# Fitting a nanobody to a helical face of an anti-sigma factor antagonist

The site on the Pseudonocardia anti-sigma factor antagonist posed a problem of mixed chemistry. Its largely helical surface combined hydrophobic side chains, small residues that leave the backbone accessible, and charges of both signs. A binder had to cover nonpolar surface without depriving polar groups of partners.

Target sequence: MSDGDHPTMSVAVRQENETTTVVTVQGEVDLLTARQLMDALEQVWLERPQVTCVVIDLSGVTFLGSSGLGVLADLAGRTTSHTPGGIGPAVRLVAPKDNDAVIRPWTTMNLQQILPLHEDVESALAAS

Starting nanobody: QVQLVESGGGLVQAGGSLRLSCAASGRTSGLRAMGWFRRAPGKEREFVATILLSVDFAFYTDSVKGRFTISRDHAKNTVSLQMNSLRPEDTAVYYCAASKVGYGFDHEEAYDYWGQGTRVTVSA

Here is the predicted structure of the unmutated complex.
Amino acid sequence: MSDGDHPTMSVAVRQENETTTVVTVQGEVDLLTARQLMDALEQVWLERPQVTCVVIDLSGVTFLGSSGLGVLADLAGRTTSHTPGGIGPAVRLVAPKDNDAVIRPWTTMNLQQILPLHEDVESALAAS
Amino acid sequence: QVQLVESGGGLVQAGGSLRLSCAASGRTSGLRAMGWFRRAPGKEREFVATILLSVDFAFYTDSVKGRFTISRDHAKNTVSLQMNSLRPEDTAVYYCAASKVGYGFDHEEAYDYWGQGTRVTVSA
């Protein structure tokens, strides 16, 4: 196994309180890991139906490819329109302004107009 | 099952414009994305543009940004690709594709349904 030649993504889930979950993402979000991210988020919905807000903290993301952008854009669309046939939790995104791996593609694709980013988790939580 | 039917292909001079259309029918309520791929002669099929149906947000491959615009008819599951400032390298068979997932939109493996393709030829 080659040392460090295959960076991966990790996802950590914590309960901020009874109704809010924080999902922290680290590493590279490409086609394979974007699927893993979506699966992890859907598992949060299944395991804790009382959650009304999910904060996705992207501060540790080192690469955000088109597949990762697609996951995040689709998730944001689901929360503004609610899950078909039901109500899903609010999804809020965190990326500090100095994280070029997220901010650069976000700005290039003009996503800030429909998918706002919060500077930190505290700011994302205060928006509720 | 979803069926996709493309239209609008043809022959055009470089610098010209074409508008492709793709109509989706069948069980369309589960679709999350619709988009366009193309296959130039002797090349593998490549991503062109996709629109995420939940947010009406579009993604483009770099070579077509500013020249191509994908849009959808809000009353129907129909997408269009407006192709302006066409170049000979845009010559290809263009395929409409639809996906039940919102991720991997620039990878053909993420698409579940495909049209038969419509030919676009751009002459010098």

Nothing was measured in the laboratory; all structures and binding outcomes were computed. Residues are numbered sequentially along each chain, without an antibody numbering scheme.

In the starting model, the nanobody's Arg32 in CDR1 formed a salt bridge with target Asp74. CDR2 lay against the target around Ala73, Gly77 and Leu111, while CDR3 reached from Leu31 and Met38 to Ser66 and Val71. Each candidate was made from, and compared with, the working design, the best found up to that point. All replacements were in the nanobody.

## G104S and F105A

This CDR3 pair was predicted to impair binding. Gly104 had only grazed target Leu31 and Ser67, while Phe105 had rested on target Ser66 and Gly70. The candidate could not be placed reliably. Removing a ring that covered those small residues was a plausible cost, but could not be separated from the effect of serine.

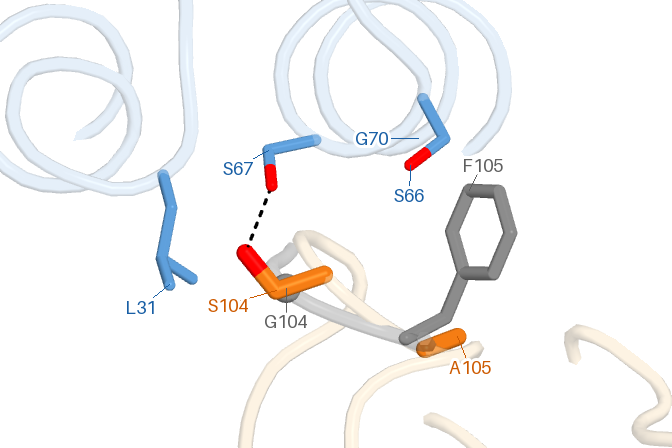
G104S and F105A beside target Leu31, Ser66, Ser67 and Gly70, with old side chains gray, new ones orange and target residues blue. Only one of the repeated predictions is pictured each time, with dashes for its possible hydrogen bonds; the text follows the consensus of the predictions, so the two can differ.

## S54T and A110E

Predicted binding was improved, and this candidate became the working design. In CDR2, Thr54 kept serine's hydrogen bond to target Asp74 and its contact with Gly77. In CDR3, Glu110 lay against target Leu31, where alanine had made no lasting contact. Glutamate's longer carbon chain may have supplied the reach, although neither replacement was tried alone.

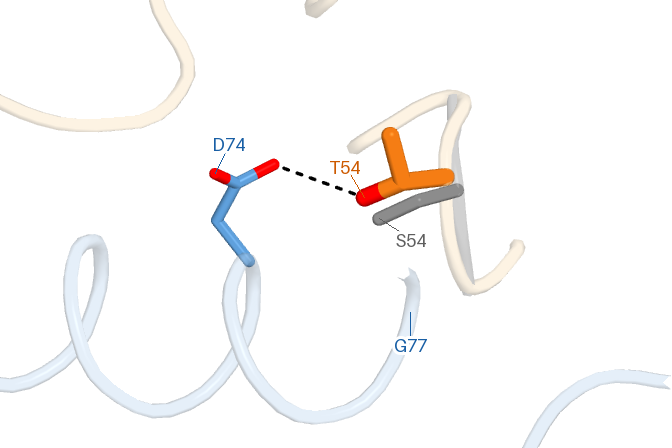
S54T with target Asp74 and Gly77.

## F57P and D106E

The candidate was a far poorer predicted binder. Phe57 in CDR2 had covered target Asn110, Leu111 and Ile114, and Asp106 in CDR3 had hydrogen-bonded to target Ser66. No dependable complex emerged. Proline probably sacrificed hydrophobic coverage and constrained the backbone, while the longer acid may have misaligned the hydrogen bond.

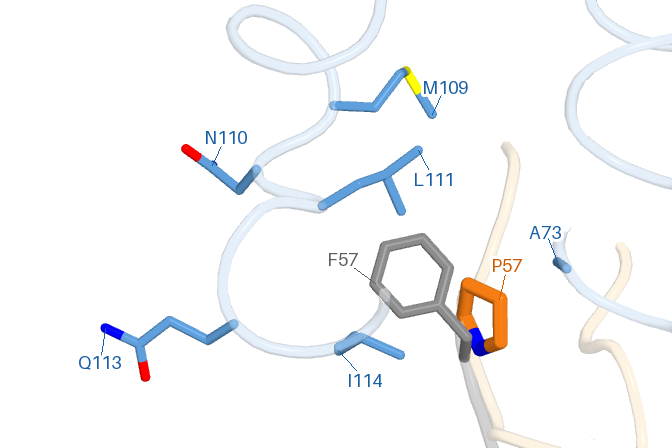
F57P with target residues including Asn110, Leu111 and Ile114.

## F59D, G104Y and F105L

Together these replacements greatly reduced predicted binding and left the binding geometry uncertain. Phe59 in CDR2 had touched target Met109, an unpromising neighbor for a carboxylate. Tyrosine added bulk where Gly104 had skimmed target Leu31 and Ser67, and leucine replaced the flat ring over Ser66 and Gly70. Any of these changes could have contributed.

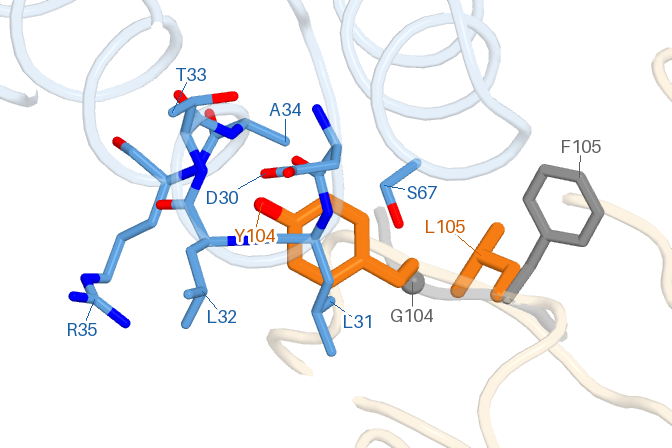
G104Y and F105L laid onto the earlier design's pose, with target Asp30 through Arg35 and Ser67.

## L52D, F59Y and G102N

This combination was predicted to bind far worse, and its contacts could not be assigned. In CDR2, Leu52 had met target Ala73 and Phe59 had met target Met109; Gly102 in CDR3 had brushed target Gly70 and Asp74. Each replacement added a polar group, and stripping water from an aspartate beside Ala73 was one likely penalty.

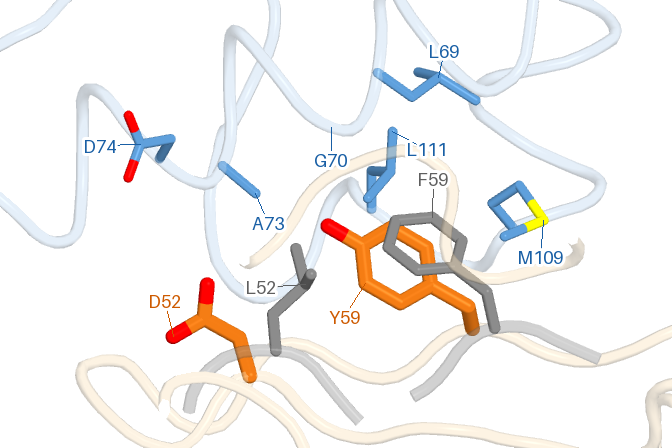
F59Y and L52D with target residues including Ala73, Asp74 and Met109.

## H107Y

Predicted binding was essentially unchanged, and the working design kept histidine. Either ring at this CDR3 position leaned on target Leu31, suggesting that tyrosine's extra size and hydroxyl added little to the contact.

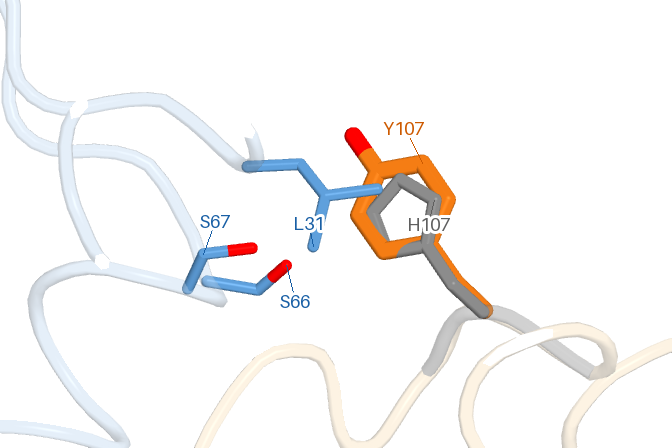
H107Y with target Leu31, Ser66 and Ser67.

## E109Y

E109Y gave a poorer predicted binder. Glu109 in CDR3 had made marginal contact with target Leu31, and tyrosine found no consistent partner. So small a change in contacts did not explain the result.

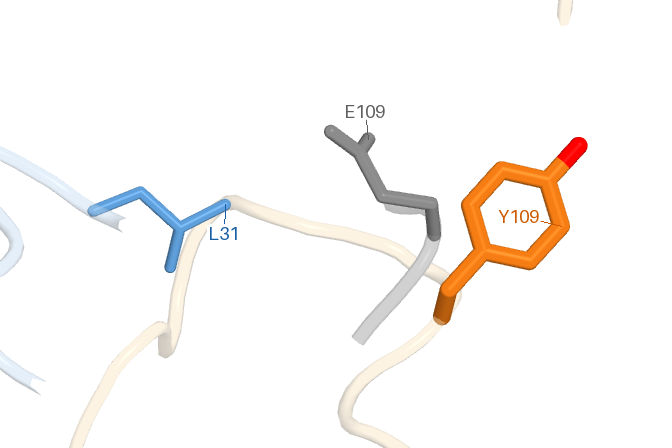
E109Y with target Leu31.

## S99A, H107Y and E110A

These CDR3 replacements were predicted to impair binding severely, and no trustworthy arrangement was found. Ser99 had lacked a regular target contact, whereas His107 and Glu110 had both touched target Leu31. Since H107Y alone had been neutral, suspicion fell on the shortened Glu110, an indirect effect of position 99, or the combination.

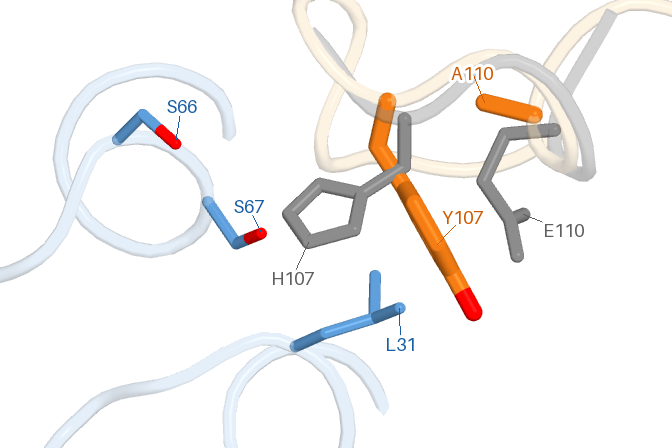
H107Y and E110A laid onto the earlier design's pose, with target Leu31, Ser66 and Ser67.

## G102P

The candidate was a far better predicted binder and became the working design. Where glycine had scarcely reached target Gly70 and Asp74, proline nestled against Met38, Val71 and Asp74, with a modelled backbone-to-backbone hydrogen bond to Val71. Its nonpolar ring probably filled unused space and may have stiffened CDR3 in a suitable shape.

Elsewhere, Arg32 gained a salt bridge with target Glu42, Leu52 reached target Asp74, and Thr54 reached target Arg78. Val55 lost contact with target Ala76, as did Phe57 with target Asn110 and Ile114.

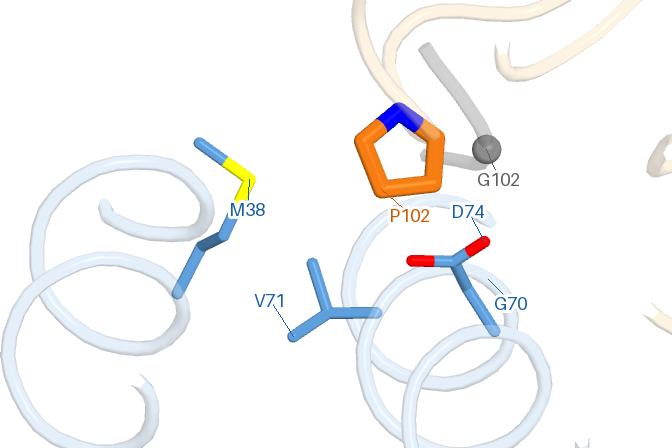
G102P with target Met38, Gly70, Val71 and Asp74.

## G104A

Adding this methyl group reduced predicted binding. In the working design, Gly104 made a backbone hydrogen bond to target Ser67; alanine held no persistent contact. The bond between Pro102 and target Val71 also disappeared, although Tyr103 gained contact with target Leu31. The loop apparently needed glycine's small size or conformational freedom to approach closely.

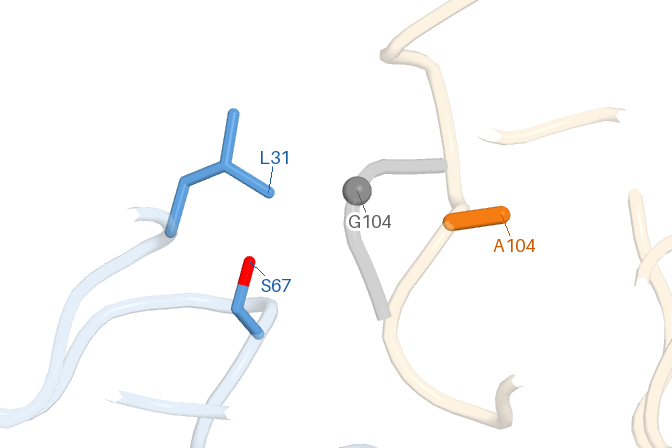
G104A with target Leu31 and Ser67.

## L52G

The truncated candidate was predicted to bind worse. Leu52 had covered target Gly70, Ala73 and Asp74, and glycine maintained none of this. Phe57 picked up target Gly70, but Arg32 lost its bridge to target Glu42 and Phe105 its contact with target Ser66. The aliphatic side chain therefore seemed to help seat the neighboring loops as well.

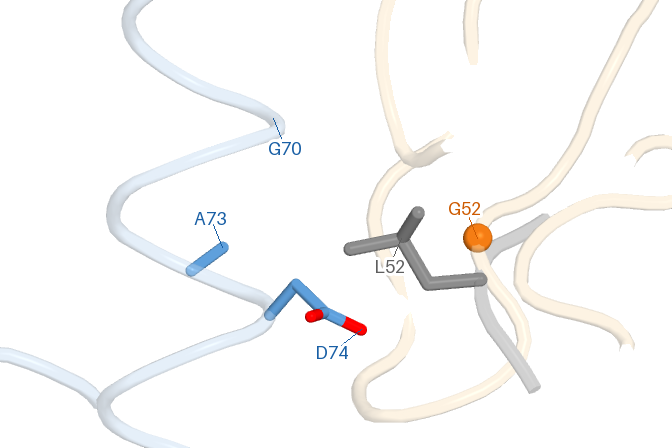
L52G with target Gly70, Ala73 and Asp74.

## F57I, V101D and G104N

Predicted binding was sharply reduced, with no well-defined complex to inspect. Phe57 had spanned target Leu69, Ala73, Met109 and Leu111, a patch that isoleucine might cover less fully. Val101 in CDR3 had no stable target partner. Asparagine may have disrupted the backbone bond from position 104 to target Ser67, as alanine had, but individual effects remained unresolved.

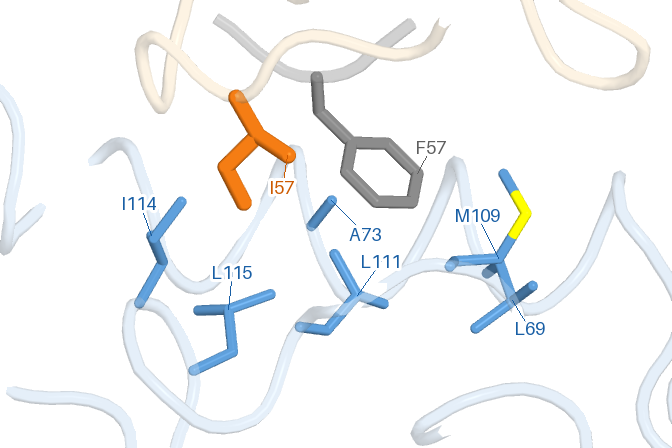
F57I with target residues including Leu69, Ala73, Met109 and Leu111.

## R32W

R32W produced a much poorer predicted binder. Arginine had bridged to target Glu42 and Asp74 while lying against the like-charged Arg78; tryptophan merely rested on Asp74. Other contacts shifted both ways: Phe57, for example, exchanged target Leu69 for Asn110 and Ile114. Losing the salt bridges appeared to outweigh any relief from charge repulsion.

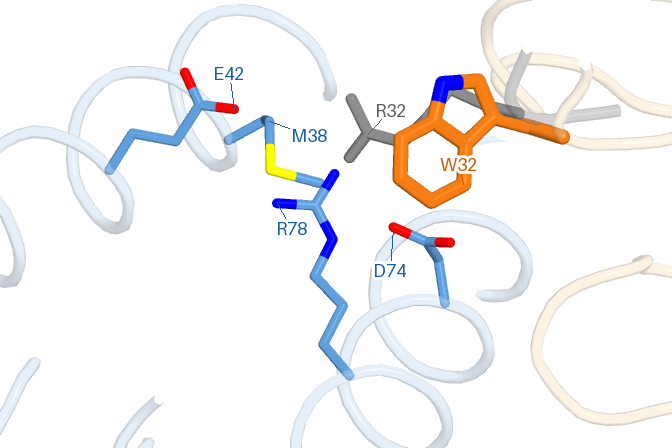
R32W with target Met38, Glu42, Asp74 and Arg78.

## T54S, S99L and F105W

This set was predicted to improve binding and was carried forward whole. The restored Ser54 gave up threonine's packing against target Asp74 and Arg78, but kept the Gly77 contact and the hydrogen bond to Asp74, adding another to that residue's backbone. Leu99, like serine, had no sustained target contact.

Trp105 stayed on target Ser66 and hydrogen-bonded to its backbone, while losing the Gly70 contact. An indole offers an NH donor that phenylalanine lacks, a plausible advantage, though no replacement was isolated. Asp106 also regained its bond to target Ser66, and Phe57 shifted from target Leu69 and Ala73 to Asn110 and Ile114.

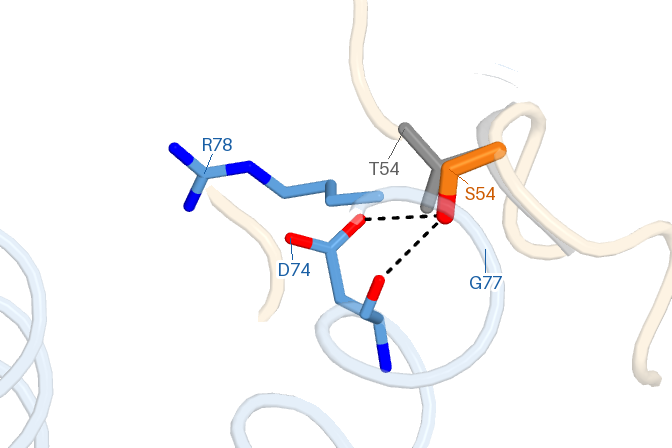
T54S with target Asp74, Gly77 and Arg78.

## V55I, P102G and E110A

The result was predicted to bind much worse. Val55 in CDR2 had touched target Gly77 and Ile114, whereas isoleucine met Ala73. Gly102 surrendered proline's contacts with target Met38, Val71 and Asp74, and Ala110 no longer reached target Leu31. Given the earlier effect of G102P alone, its reversal probably contributed, although the other replacements may also have mattered.

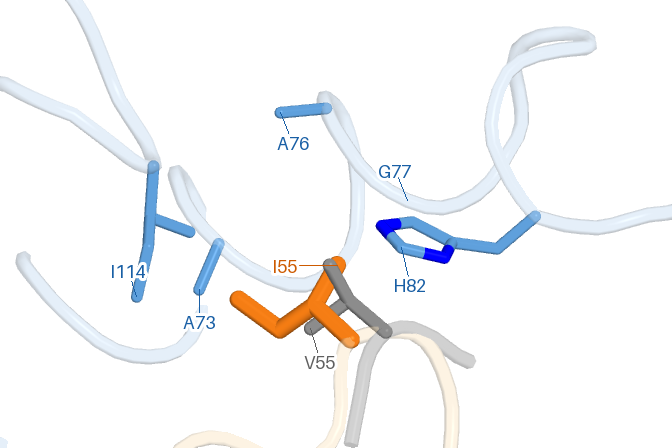
V55I with target residues including Ala73, Gly77 and Ile114.

## S54R, Y103M and W105L

Predicted binding was greatly reduced. Arg54 traded serine's hydrogen bonds for a salt bridge with target Asp74, but brought its charge close to target Arg78. In CDR3, Met103 kept tyrosine's contacts with target Ala34, Arg35 and Val71 while losing Met38 and Ser67. Leu105 only grazed target Gly70, without tryptophan's hold on Ser66. The new ion pair seemingly could not offset the repulsion and lost contacts.

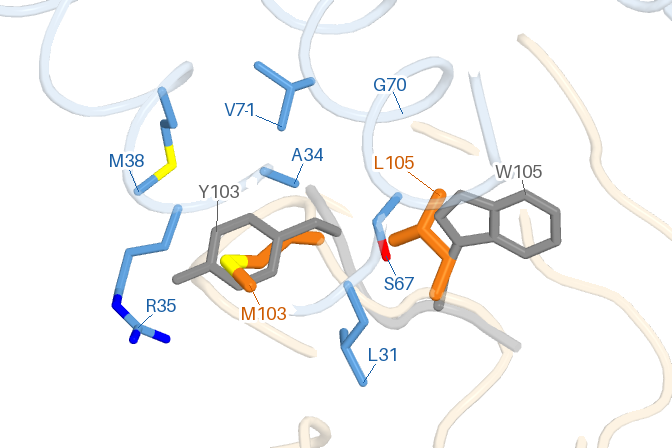
Y103M and W105L with target residues including Ala34, Arg35, Met38, Gly70 and Val71.

## L52I

The isomer was a better predicted binder and was retained. Isoleucine kept leucine's contacts with target Ala73 and Asp74 but not Gly70. Branching nearer the backbone may have improved the fit, though the contacts alone did not account for the gain.

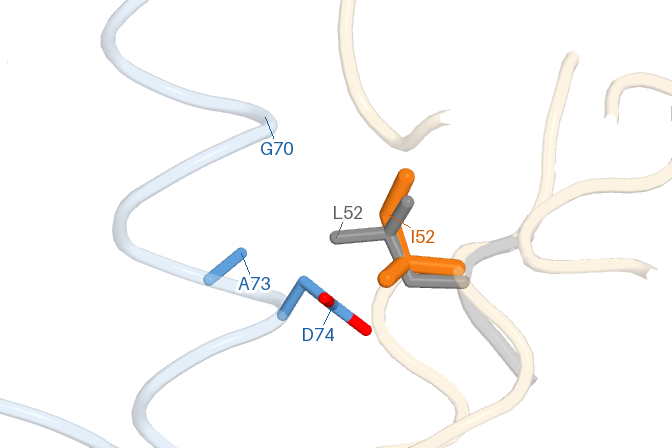
L52I with target Gly70, Ala73 and Asp74.

## The design with L52I, S99L, G102P, F105W and A110E

The L52I candidate was the best overall, with a confidently modelled interface and far better predicted binding than the starting nanobody. Position 54 had returned to its original serine.

Final sequence: QVQLVESGGGLVQAGGSLRLSCAASGRTSGLRAMGWFRRAPGKEREFVATIILSVDFAFYTDSVKGRFTISRDHAKNTVSLQMNSLRPEDTAVYYCAALKVPYGWDHEEEYDYWGQGTRVTVSA

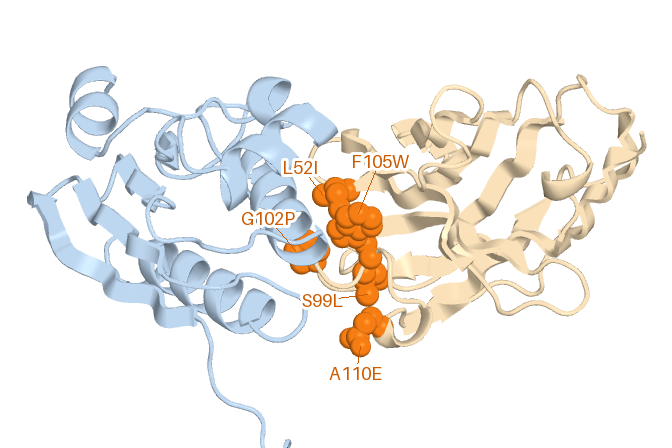
The final complex, with the target pale blue, the nanobody pale orange and side chains that differ from the start as orange spheres.

## What the predictions favored

The clearest preferences came from single replacements. The predictions favored arginine at binder position 32, paired with target Glu42 and Asp74; a branched aliphatic residue at 52, preferably isoleucine, over target Ala73; proline at 102 against target Met38 and Val71; and glycine at 104 beside target Ser67.

Evidence for the rest came mostly from combined replacements and was less direct. It favored aromatic cover, with Phe57 and Phe59 on the target patch from Met109 to Ile114, Tyr103 across target Ala34, Met38 and Val71, and Trp105 on target Ser66. Short polar side chains, Ser54 and Asp106, supplied hydrogen bonds to target Asp74 and Ser66 respectively. Target Leu31 was met by Glu110 and by position 107, where histidine and tyrosine served about equally.

The predictions argued against replacing Arg32 with a neutral aromatic, removing the side chain at 52, adding one at 104, or placing tyrosine at 109. More tentatively, they disfavored shrinking the aromatic residues, putting acids against the target's nonpolar patches, and bringing another positive charge close to target Arg78.